Substitutions in a nanobody against 6-carboxy-5,6,7,8-tetrahydropterin synthase

The target is 6-carboxy-5,6,7,8-tetrahydropterin synthase from an Acidobacteriota bacterium.

Target sequence: MRFTICSSFLATHRIRIDVDGTLEPMHAHNWRIGAFLTVPENNMGAVSEAEAFLSEWVSRYDGNCLNDVAPFDAINPTAEEVARALADEITDSVPKATVECIEVGEAAGFSAIYWPEAK

Starting nanobody, numbered sequentially along the chain: EVKLVESGGGLVQPGGSLRLSCAASGSLSSLLLVGWYRQTPGKQRDLVADIALGGITNYGDSVKGRFTISRDNTKNTVYLQMNSLKPEDTAVYYCYGINADDTHYWGQGTQVTVSS

The predicted pose of the binder on its target:
């Protein structure tokens, strides 16, 4: 069974520029999250677990600066890295759900999509 | 719109303490991040401390353990308690904030001078 769970949070972030390590200015966004998942047929428990996990995960960042909350205290908090981190954490914490892709939007009209298919 | 007004700067001896206040017009809870930067002549503004709406604080390396940031949303005020002040803390201190729409606000600055 395929399903999508959506959430959002308000957070600031700064991006490190790889060339010279310079930080970009701090920016605030309404971060939009879409997780596209597959669970075994008739496993509504896995759906509930995935929904509960996403709610808790979002609560870590809501109202905060991404750079101050793991893993983005060590990883550059780009939309792509936010999507990758969520995909990895769902995979670890909700093993009955398979992540098809994660979409993360930080600006109007644009989003990053992470596809963990190569795993 | 939010306006940020600093107060509490002044002259203090080394080892002394000061408390800076930043009064926000409107609701302080509209700011996702609020804090303090400082600047000496000819240099860029450096982070002193900030506090997120979610409560997480961050400090510049040179002030950790000596300075404490706090916010009082009911008074729409952010505080910076500065203890064990050193001559190198001499600077203009600016209040700074960012709202959910990525609007950035700067105060006009308050001078802190640490000198015998």
């Amino acid at each position: 069974m395929r399903f999508t769970i959506c959430s959002s949070f308000l957070a600031t972030h700064r991006i490190r520029i790889d060339v010279d390590g310079t930080l970009e200015p701090m920016h605030a966004h309404n971060w939009r999250i879409g997780a596209f998942l597959t669970v075994p047929e008739n496993n509504m428990g896995a759906v509930s677990e995935a929904e509960a996990f996403l709610s808790e995960w979002v609560s870590r960042y809501d109202g905060n600066c991404l750079n101050d909350v793991a893993p983005f205290d060590a990883i550059n908090p780009t939309a792509e890295e936010v999507a990758r981190a969520l995909a990895d954490e769902i995979t670890d914490s909700v093993p009955k759900a398979t992540v098809e892709c994660i979409e993360v939007g930080e600006a109007a009209g644009f989003s990053a999509i992470y596809w963990p298919e190569a795993k | 719109e939010v306006k940020l007004v600093e107060s509490g700067g002044g002259l203090v001896q080394p080892g002394g303490s000061l408390r800076l206040s930043c009064a926000a017009s409107g609701s302080l809870s509209s700011l996702l991040l609020v804090g303090w930067y400082r600047q000496t002549p000819g240099k860029q503004r450096d982070l002193v401390a900030d506090i997120a709406l979610g409560g997480i604080t961050n400090y510049g390396d040179s002030v950790k353990g000596r300075f404490t940031i706090s916010r009082d949303n009911t008074k729409n005020t952010v505080y910076l308690q500065m203890n064990s002040l050193k001559p190198e803390d001499t600077a203009v201190y600016y209040c700074y904030g960012i709202n959910a729409d990525d609007t950035h606000y700067w105060g006009q600055g308050t001078q802190v001078t640490v000198s015998s």

All structures and binding outcomes here are predictions from computer models of the complex, and none has been measured.

The first mutant is D102T, in CDR3 of the nanobody. The aspartate lies against the target's H27 and A28, hydrogen bonding to the histidine and to the backbone of the alanine. Predicted binding is weaker, so the starting sequence remains the working design. Threonine keeps the backbone bond and still touches H27, but loses the hydrogen bond to H27 and the packing against A28. Elsewhere, the nanobody's L33 comes away from target M26, and its A100 from target L10. The carboxylate probably helps seat the loop in a way that a single hydroxyl cannot.

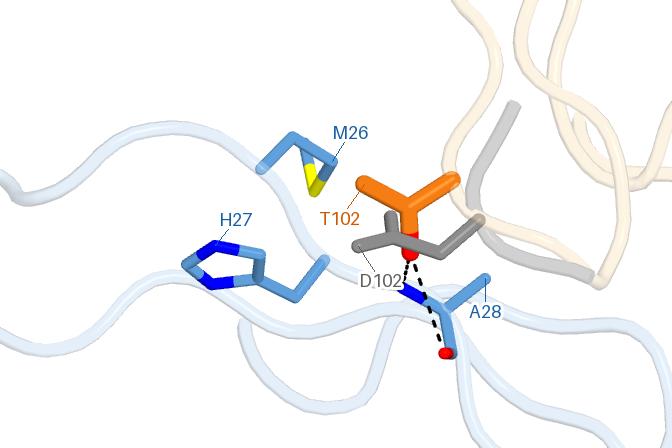
D102T near target M26, H27 and A28, with the old side chain in gray, the new one in orange and target residues in blue. The close-ups each come from a single predicted structure, whose polar contacts are dashed; the text follows the consensus of the predictions, so the two can differ.

G55Q adds a side chain in CDR2, where the glycine only grazes the target's N64. Predicted binding is about the same, and the substitution is not kept. Glutamine makes no more of N64 than glycine does, which suggests a position at the edge of the interface. The model does gain a hydrogen bond from nanobody Y37 to target R14, and contacts from nanobody I98 to target H27 and A28, but these bring no net benefit.

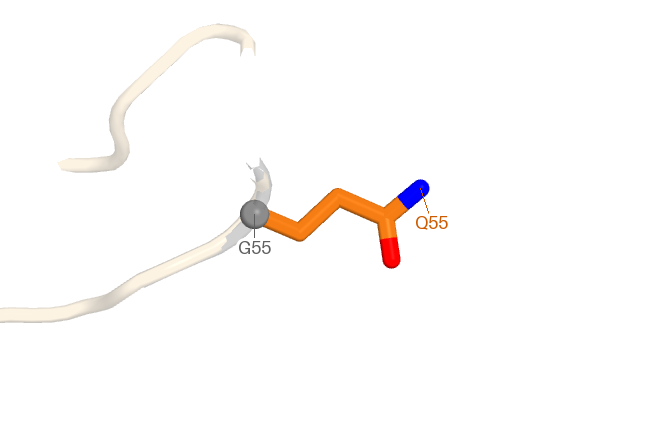
Close-up of G55Q, with no target residue near enough to be drawn.

I98R replaces a CDR3 isoleucine that rests against the target's M26. This mutant is expected to be a much weaker binder. The complex cannot be modeled with confidence, so there are no new contacts to read. Isoleucine against methionine is a good nonpolar pairing, and a long, charged arginine is probably hard to accommodate in its place.

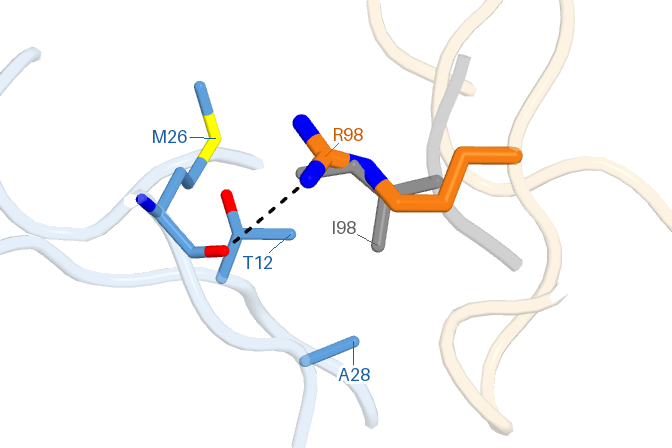
I98R with target T12, M26 and A28.

In CDR2, L53S changes a leucine that sits against the target's G63 and shares a backbone-to-backbone hydrogen bond with it. Predicted binding is far weaker, and the nanobody has no reliable placement. Serine could make the same backbone bond in principle, so the loss points to the side chain. Leucine may be needed to cover the glycine or to hold its own loop in shape.

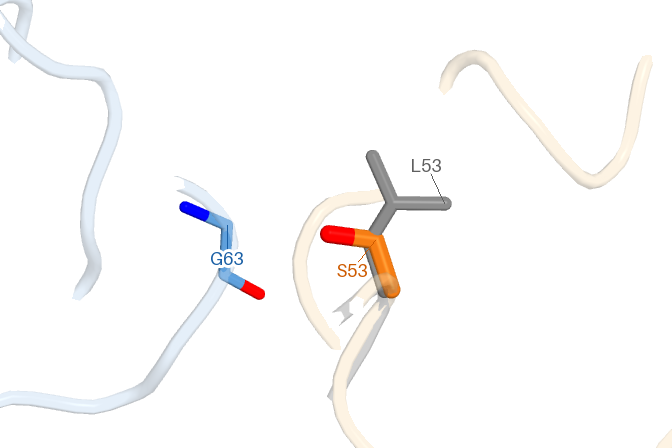
L53S beside target G63, with the mutant laid onto the working design's pose.

L32T/D102S alters two loops at once. In CDR1, L32 lies across the target strand at L10, A11 and T12, while D102 makes its hydrogen bonds to the target's H27 and A28. The pair is expected to be a much weaker binder, and its docking is uncertain. Threonine offers less nonpolar surface than leucine, and serine lacks the carboxylate. Either could be responsible, and this mutant cannot separate them.

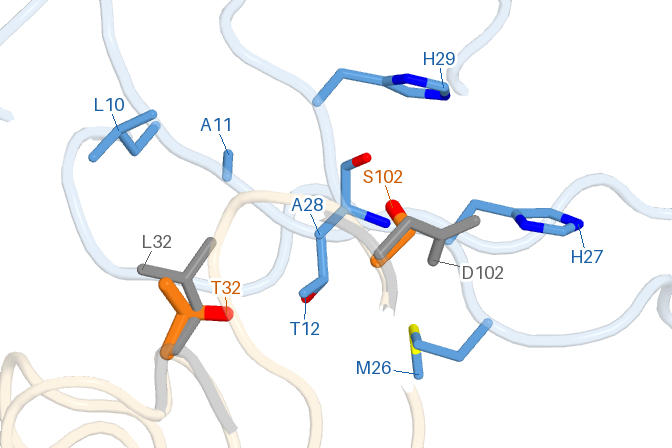
L32T/D102S laid onto the working design's pose, with target L10 to T12 and M26 to H29.

D102T/H104R combines the threonine already seen with a second CDR3 substitution. In the working design, D102 holds the target's H27 and A28, and H104 hydrogen bonds to the backbone of the adjacent M26. Predicted binding is much weaker, with no dependable model of the complex. Since D102T alone does less harm, the arginine seems to add to the damage, perhaps because it is too long to take over the histidine's bond.

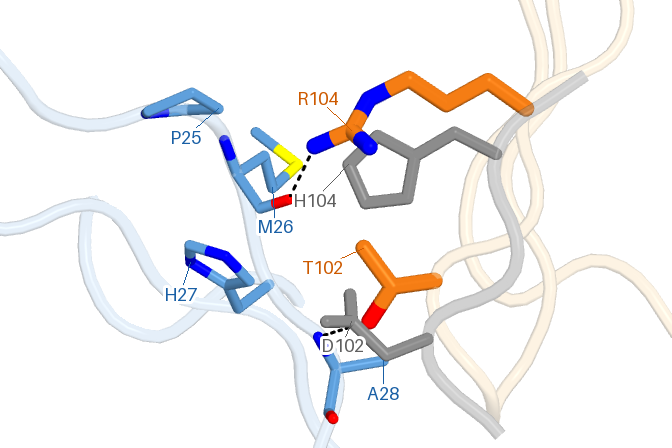
D102T/H104R with target P25, M26, H27 and A28.

I98N puts an amide of similar size in place of the isoleucine touching target M26. The result is expected to be a far weaker binder, and no trustworthy pose emerges. Taken with I98R, this suggests that bulk is not the whole issue. What arginine and asparagine share is polarity, so the position probably needs a hydrophobic side chain.

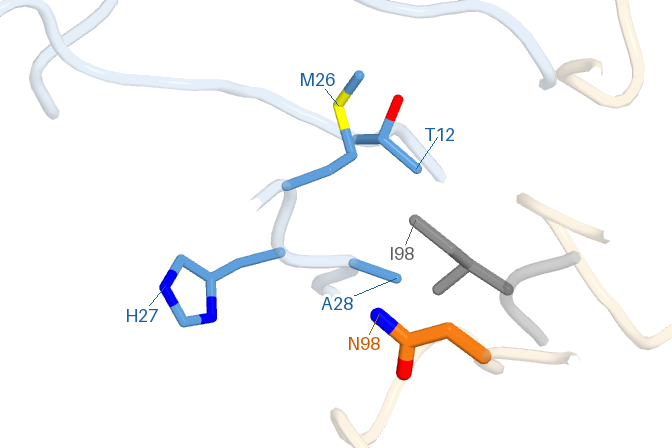
I98N with target T12, M26, H27 and A28.

H104F exchanges one ring for another at the nanobody residue that bonds to the backbone of target M26. Predicted binding is much weaker, and the model leaves the nanobody's position unresolved. Phenylalanine has no ring nitrogen with which to hydrogen bond, so an aromatic ring alone appears not to be enough. A compact polar ring would also explain why arginine is a poor replacement.

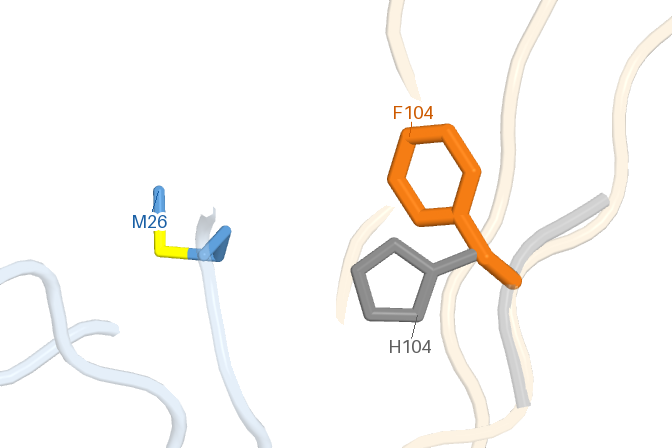
H104F next to target M26, with the mutant superimposed on the working design's pose.

L32Y introduces an aromatic side chain where the CDR1 leucine meets the target's L10, A11 and T12. This mutant is expected to be a much weaker binder, and it cannot be placed with any certainty. A plausible reading is that the space over the strand fits leucine closely and cannot take a longer, rigid ring with a hydroxyl at its tip.

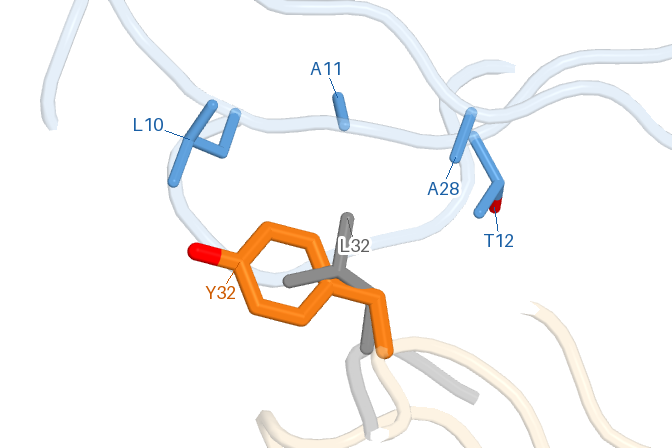
L32Y with target L10, A11, T12 and A28.

N58L/I98A changes a CDR2 asparagine that touches D68, in a target helix, together with the isoleucine against target M26. Predicted binding is far weaker, and the modeled arrangement is too doubtful to interpret. Leucine would put a nonpolar group beside a carboxylate, and alanine would remove most of the surface that meets the methionine. Both are reasonable suspects, but neither is tested alone.

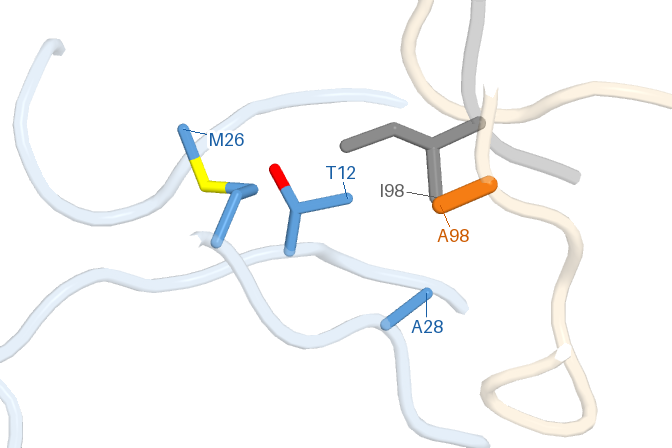
The I98A substitution of this mutant, with target T12, M26 and A28.

G54N adds a short polar side chain to the CDR2 glycine whose backbone hydrogen bonds to the backbone of target G63. It is expected to be a much weaker binder, and the prediction does not settle on a credible complex. The contacts do not explain this. One possibility is that the amide, held close to the main chain, disturbs the backbone pairing.

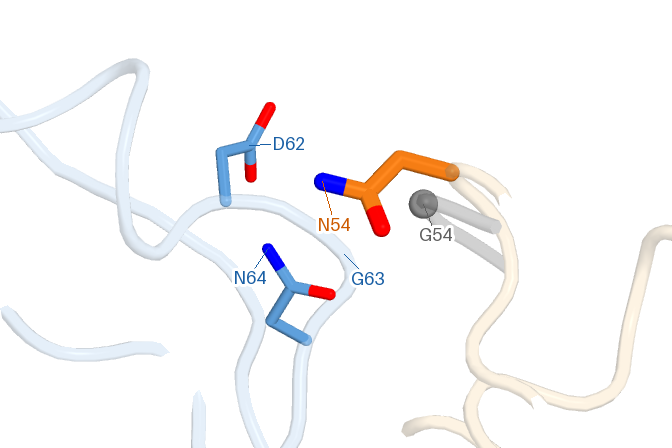
G54N with target D62, G63 and N64.

I56S/H104V replaces the CDR2 isoleucine that lies against the target's N64 and D68, along with the histidine bonded to the backbone of target M26. Predicted binding is much weaker, again without a convincing pose. Valine cannot make the histidine's hydrogen bond, and H104F shows that position to be sensitive. Serine may cost packing too, but its share is unknown.

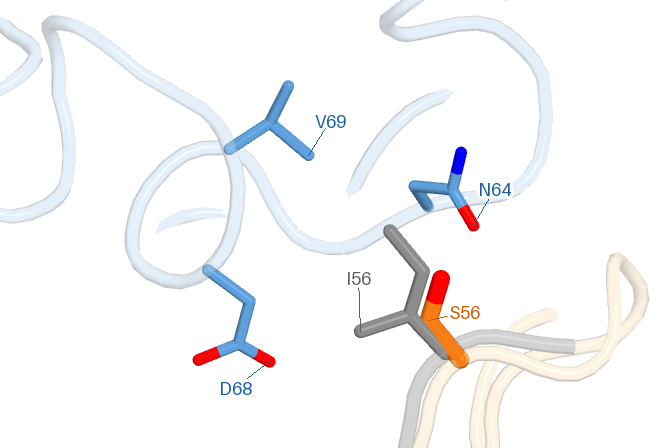
The I56S substitution of this mutant, laid onto the working design's pose, with target N64, D68 and V69.

G54K places a long, basic side chain on the glycine that pairs with the backbone of target G63. Predicted binding is stronger, and this mutant becomes the working design. Lysine keeps the backbone pairing, lies along the target's D62 and G63, and adds a hydrogen bond to the backbone of D62. So the position does not require glycine. Lysine probably succeeds where asparagine does not because its flexible chain can follow the target loop and carry the polar group farther out. The positive charge may also suit the acidic D62, although no salt bridge is modeled.

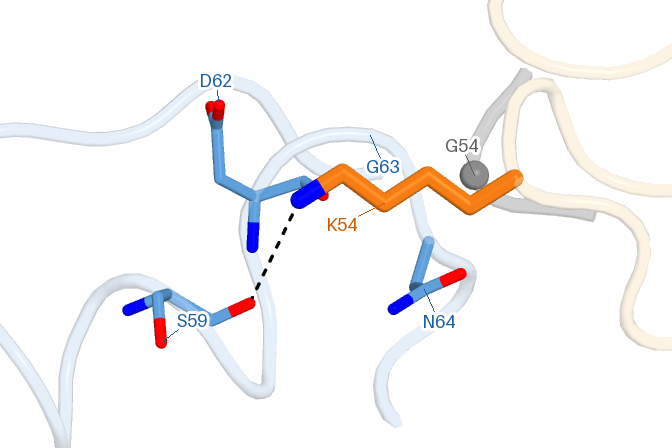
G54K with target S59, D62, G63 and N64.

On that background, L33D replaces the CDR1 leucine that contacts target M26. The mutant is expected to be a stronger binder, and it is carried forward with K54. Aspartate still touches M26, and the other differences are indirect. The nanobody's N58 now hydrogen bonds to target D68, and its I98 reaches target H27 and A28, while its A52 draws back from target N64. An acid is not an obvious partner for methionine, so the gain may come from a smaller side chain letting the surfaces settle differently. The added I98 contacts are a doubtful explanation, since G55Q has them without benefit.

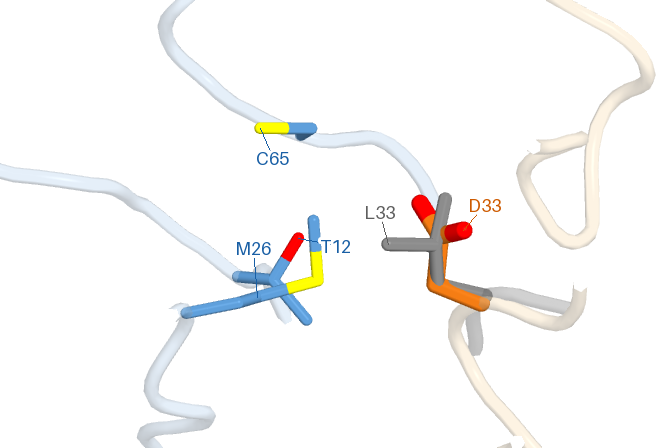
L33D with target T12, M26 and C65.

D33S/A52S changes that aspartate against target M26, together with a CDR2 alanine that now only brushes the target's G63, N64 and C65. Predicted binding is stronger again, and both serines join the working design. S33 hardly reaches M26, while S52 sits against N64 and hydrogen bonds to it. A small hydroxyl suits a close approach to an asparagine amide, and serine at 33 removes a charge from beside a nonpolar residue. Either or both may account for the gain.

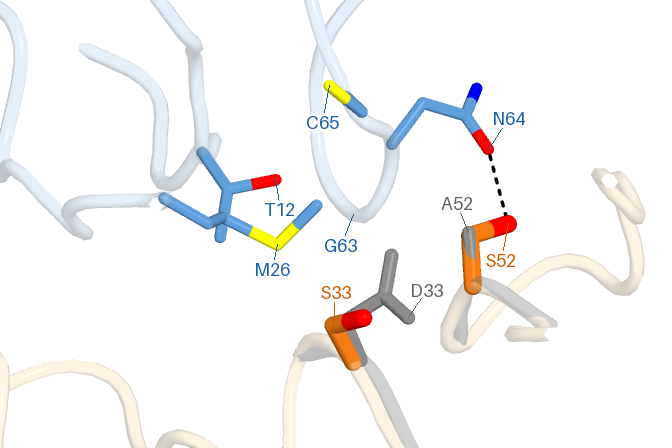
D33S/A52S with target T12, M26, G63, N64 and C65.

L32W puts tryptophan in place of the leucine lying over the target's L10, A11 and T12. Against the working design, it is expected to be a far weaker binder, with no well-defined binding mode. Tryptophan has ample nonpolar surface, so together with L32Y this suggests that shape is the constraint and that large rings do not fit.

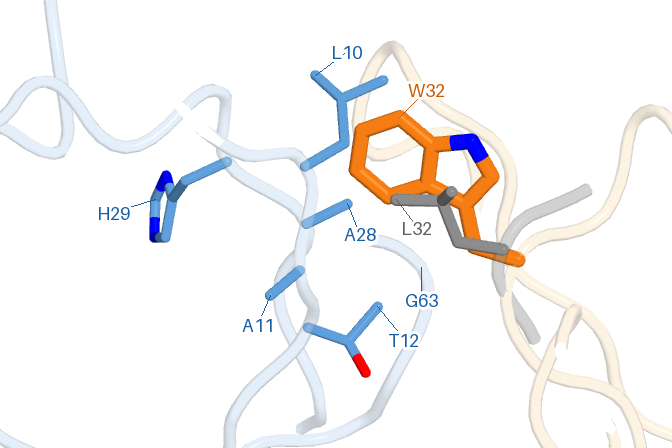
L32W with target L10, A11, T12, A28, H29 and G63.

S33R lengthens the nanobody serine that makes only glancing contact with target M26. Predicted binding is weaker, and the serine stays. Arginine does reach the target, touching M26 and C65 and forming a salt bridge with D68, so the contacts alone would suggest a gain. The cost may lie in fitting a large charged group between the proteins, which would agree with the smaller residues faring better here.

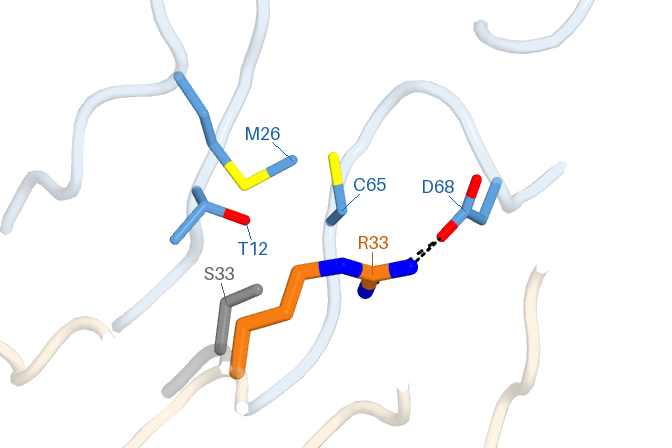
S33R with target T12, M26, C65 and D68.

The best design overall carries L33S/A52S/G54K. Its predicted binding is much stronger than that of the starting nanobody, and its interface is modeled with moderate confidence.

Final sequence: EVKLVESGGGLVQPGGSLRLSCAASGSLSSLLSVGWYRQTPGKQRDLVADISLKGITNYGDSVKGRFTISRDNTKNTVYLQMNSLKPEDTAVYYCYGINADDTHYWGQGTQVTVSS

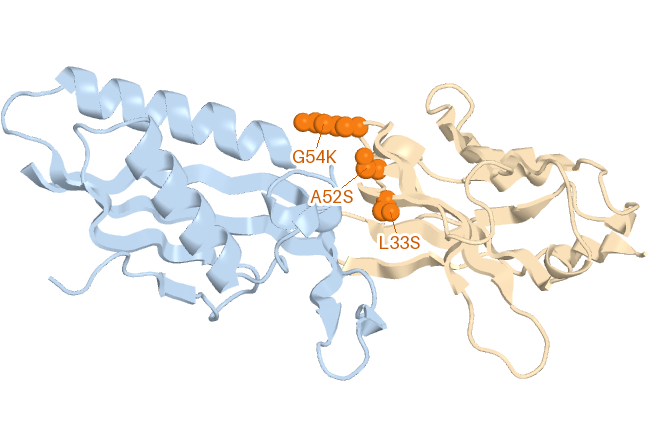
The whole final complex, with the target in pale blue, the nanobody in pale orange and the side chains that differ from the start as orange spheres.

The predictions favor a nanobody with aliphatic side chains at three positions: L32 over the target's L10 to T12, L53 against target G63, and I98 against target M26. They argue against large rings at 32, serine at 53 and polar residues at 98. In CDR3, A100 touches target L10, and aspartate is preferred to threonine at 102, where it hydrogen bonds to the target's H27 and A28. H104 is also best left alone, since every mutant that replaces it fares poorly, although its bond to target M26 is not evident in the final model.

Along the target's D62 to D68, the predictions favor a CDR2 rich in hydrogen bonds. L53 pairs with the G63 backbone, and lysine at 54, where asparagine should be avoided, bonds to the D62 backbone and in the final model also rests against N64. S52 bonds to target N64, N58 bonds to target D68, and I56 touches both, though none of these three is tested by a single substitution. Nanobody position 55 gains nothing from glutamine. At nanobody position 33, the predictions favor a small side chain over a long one, even when the long one offers a salt bridge.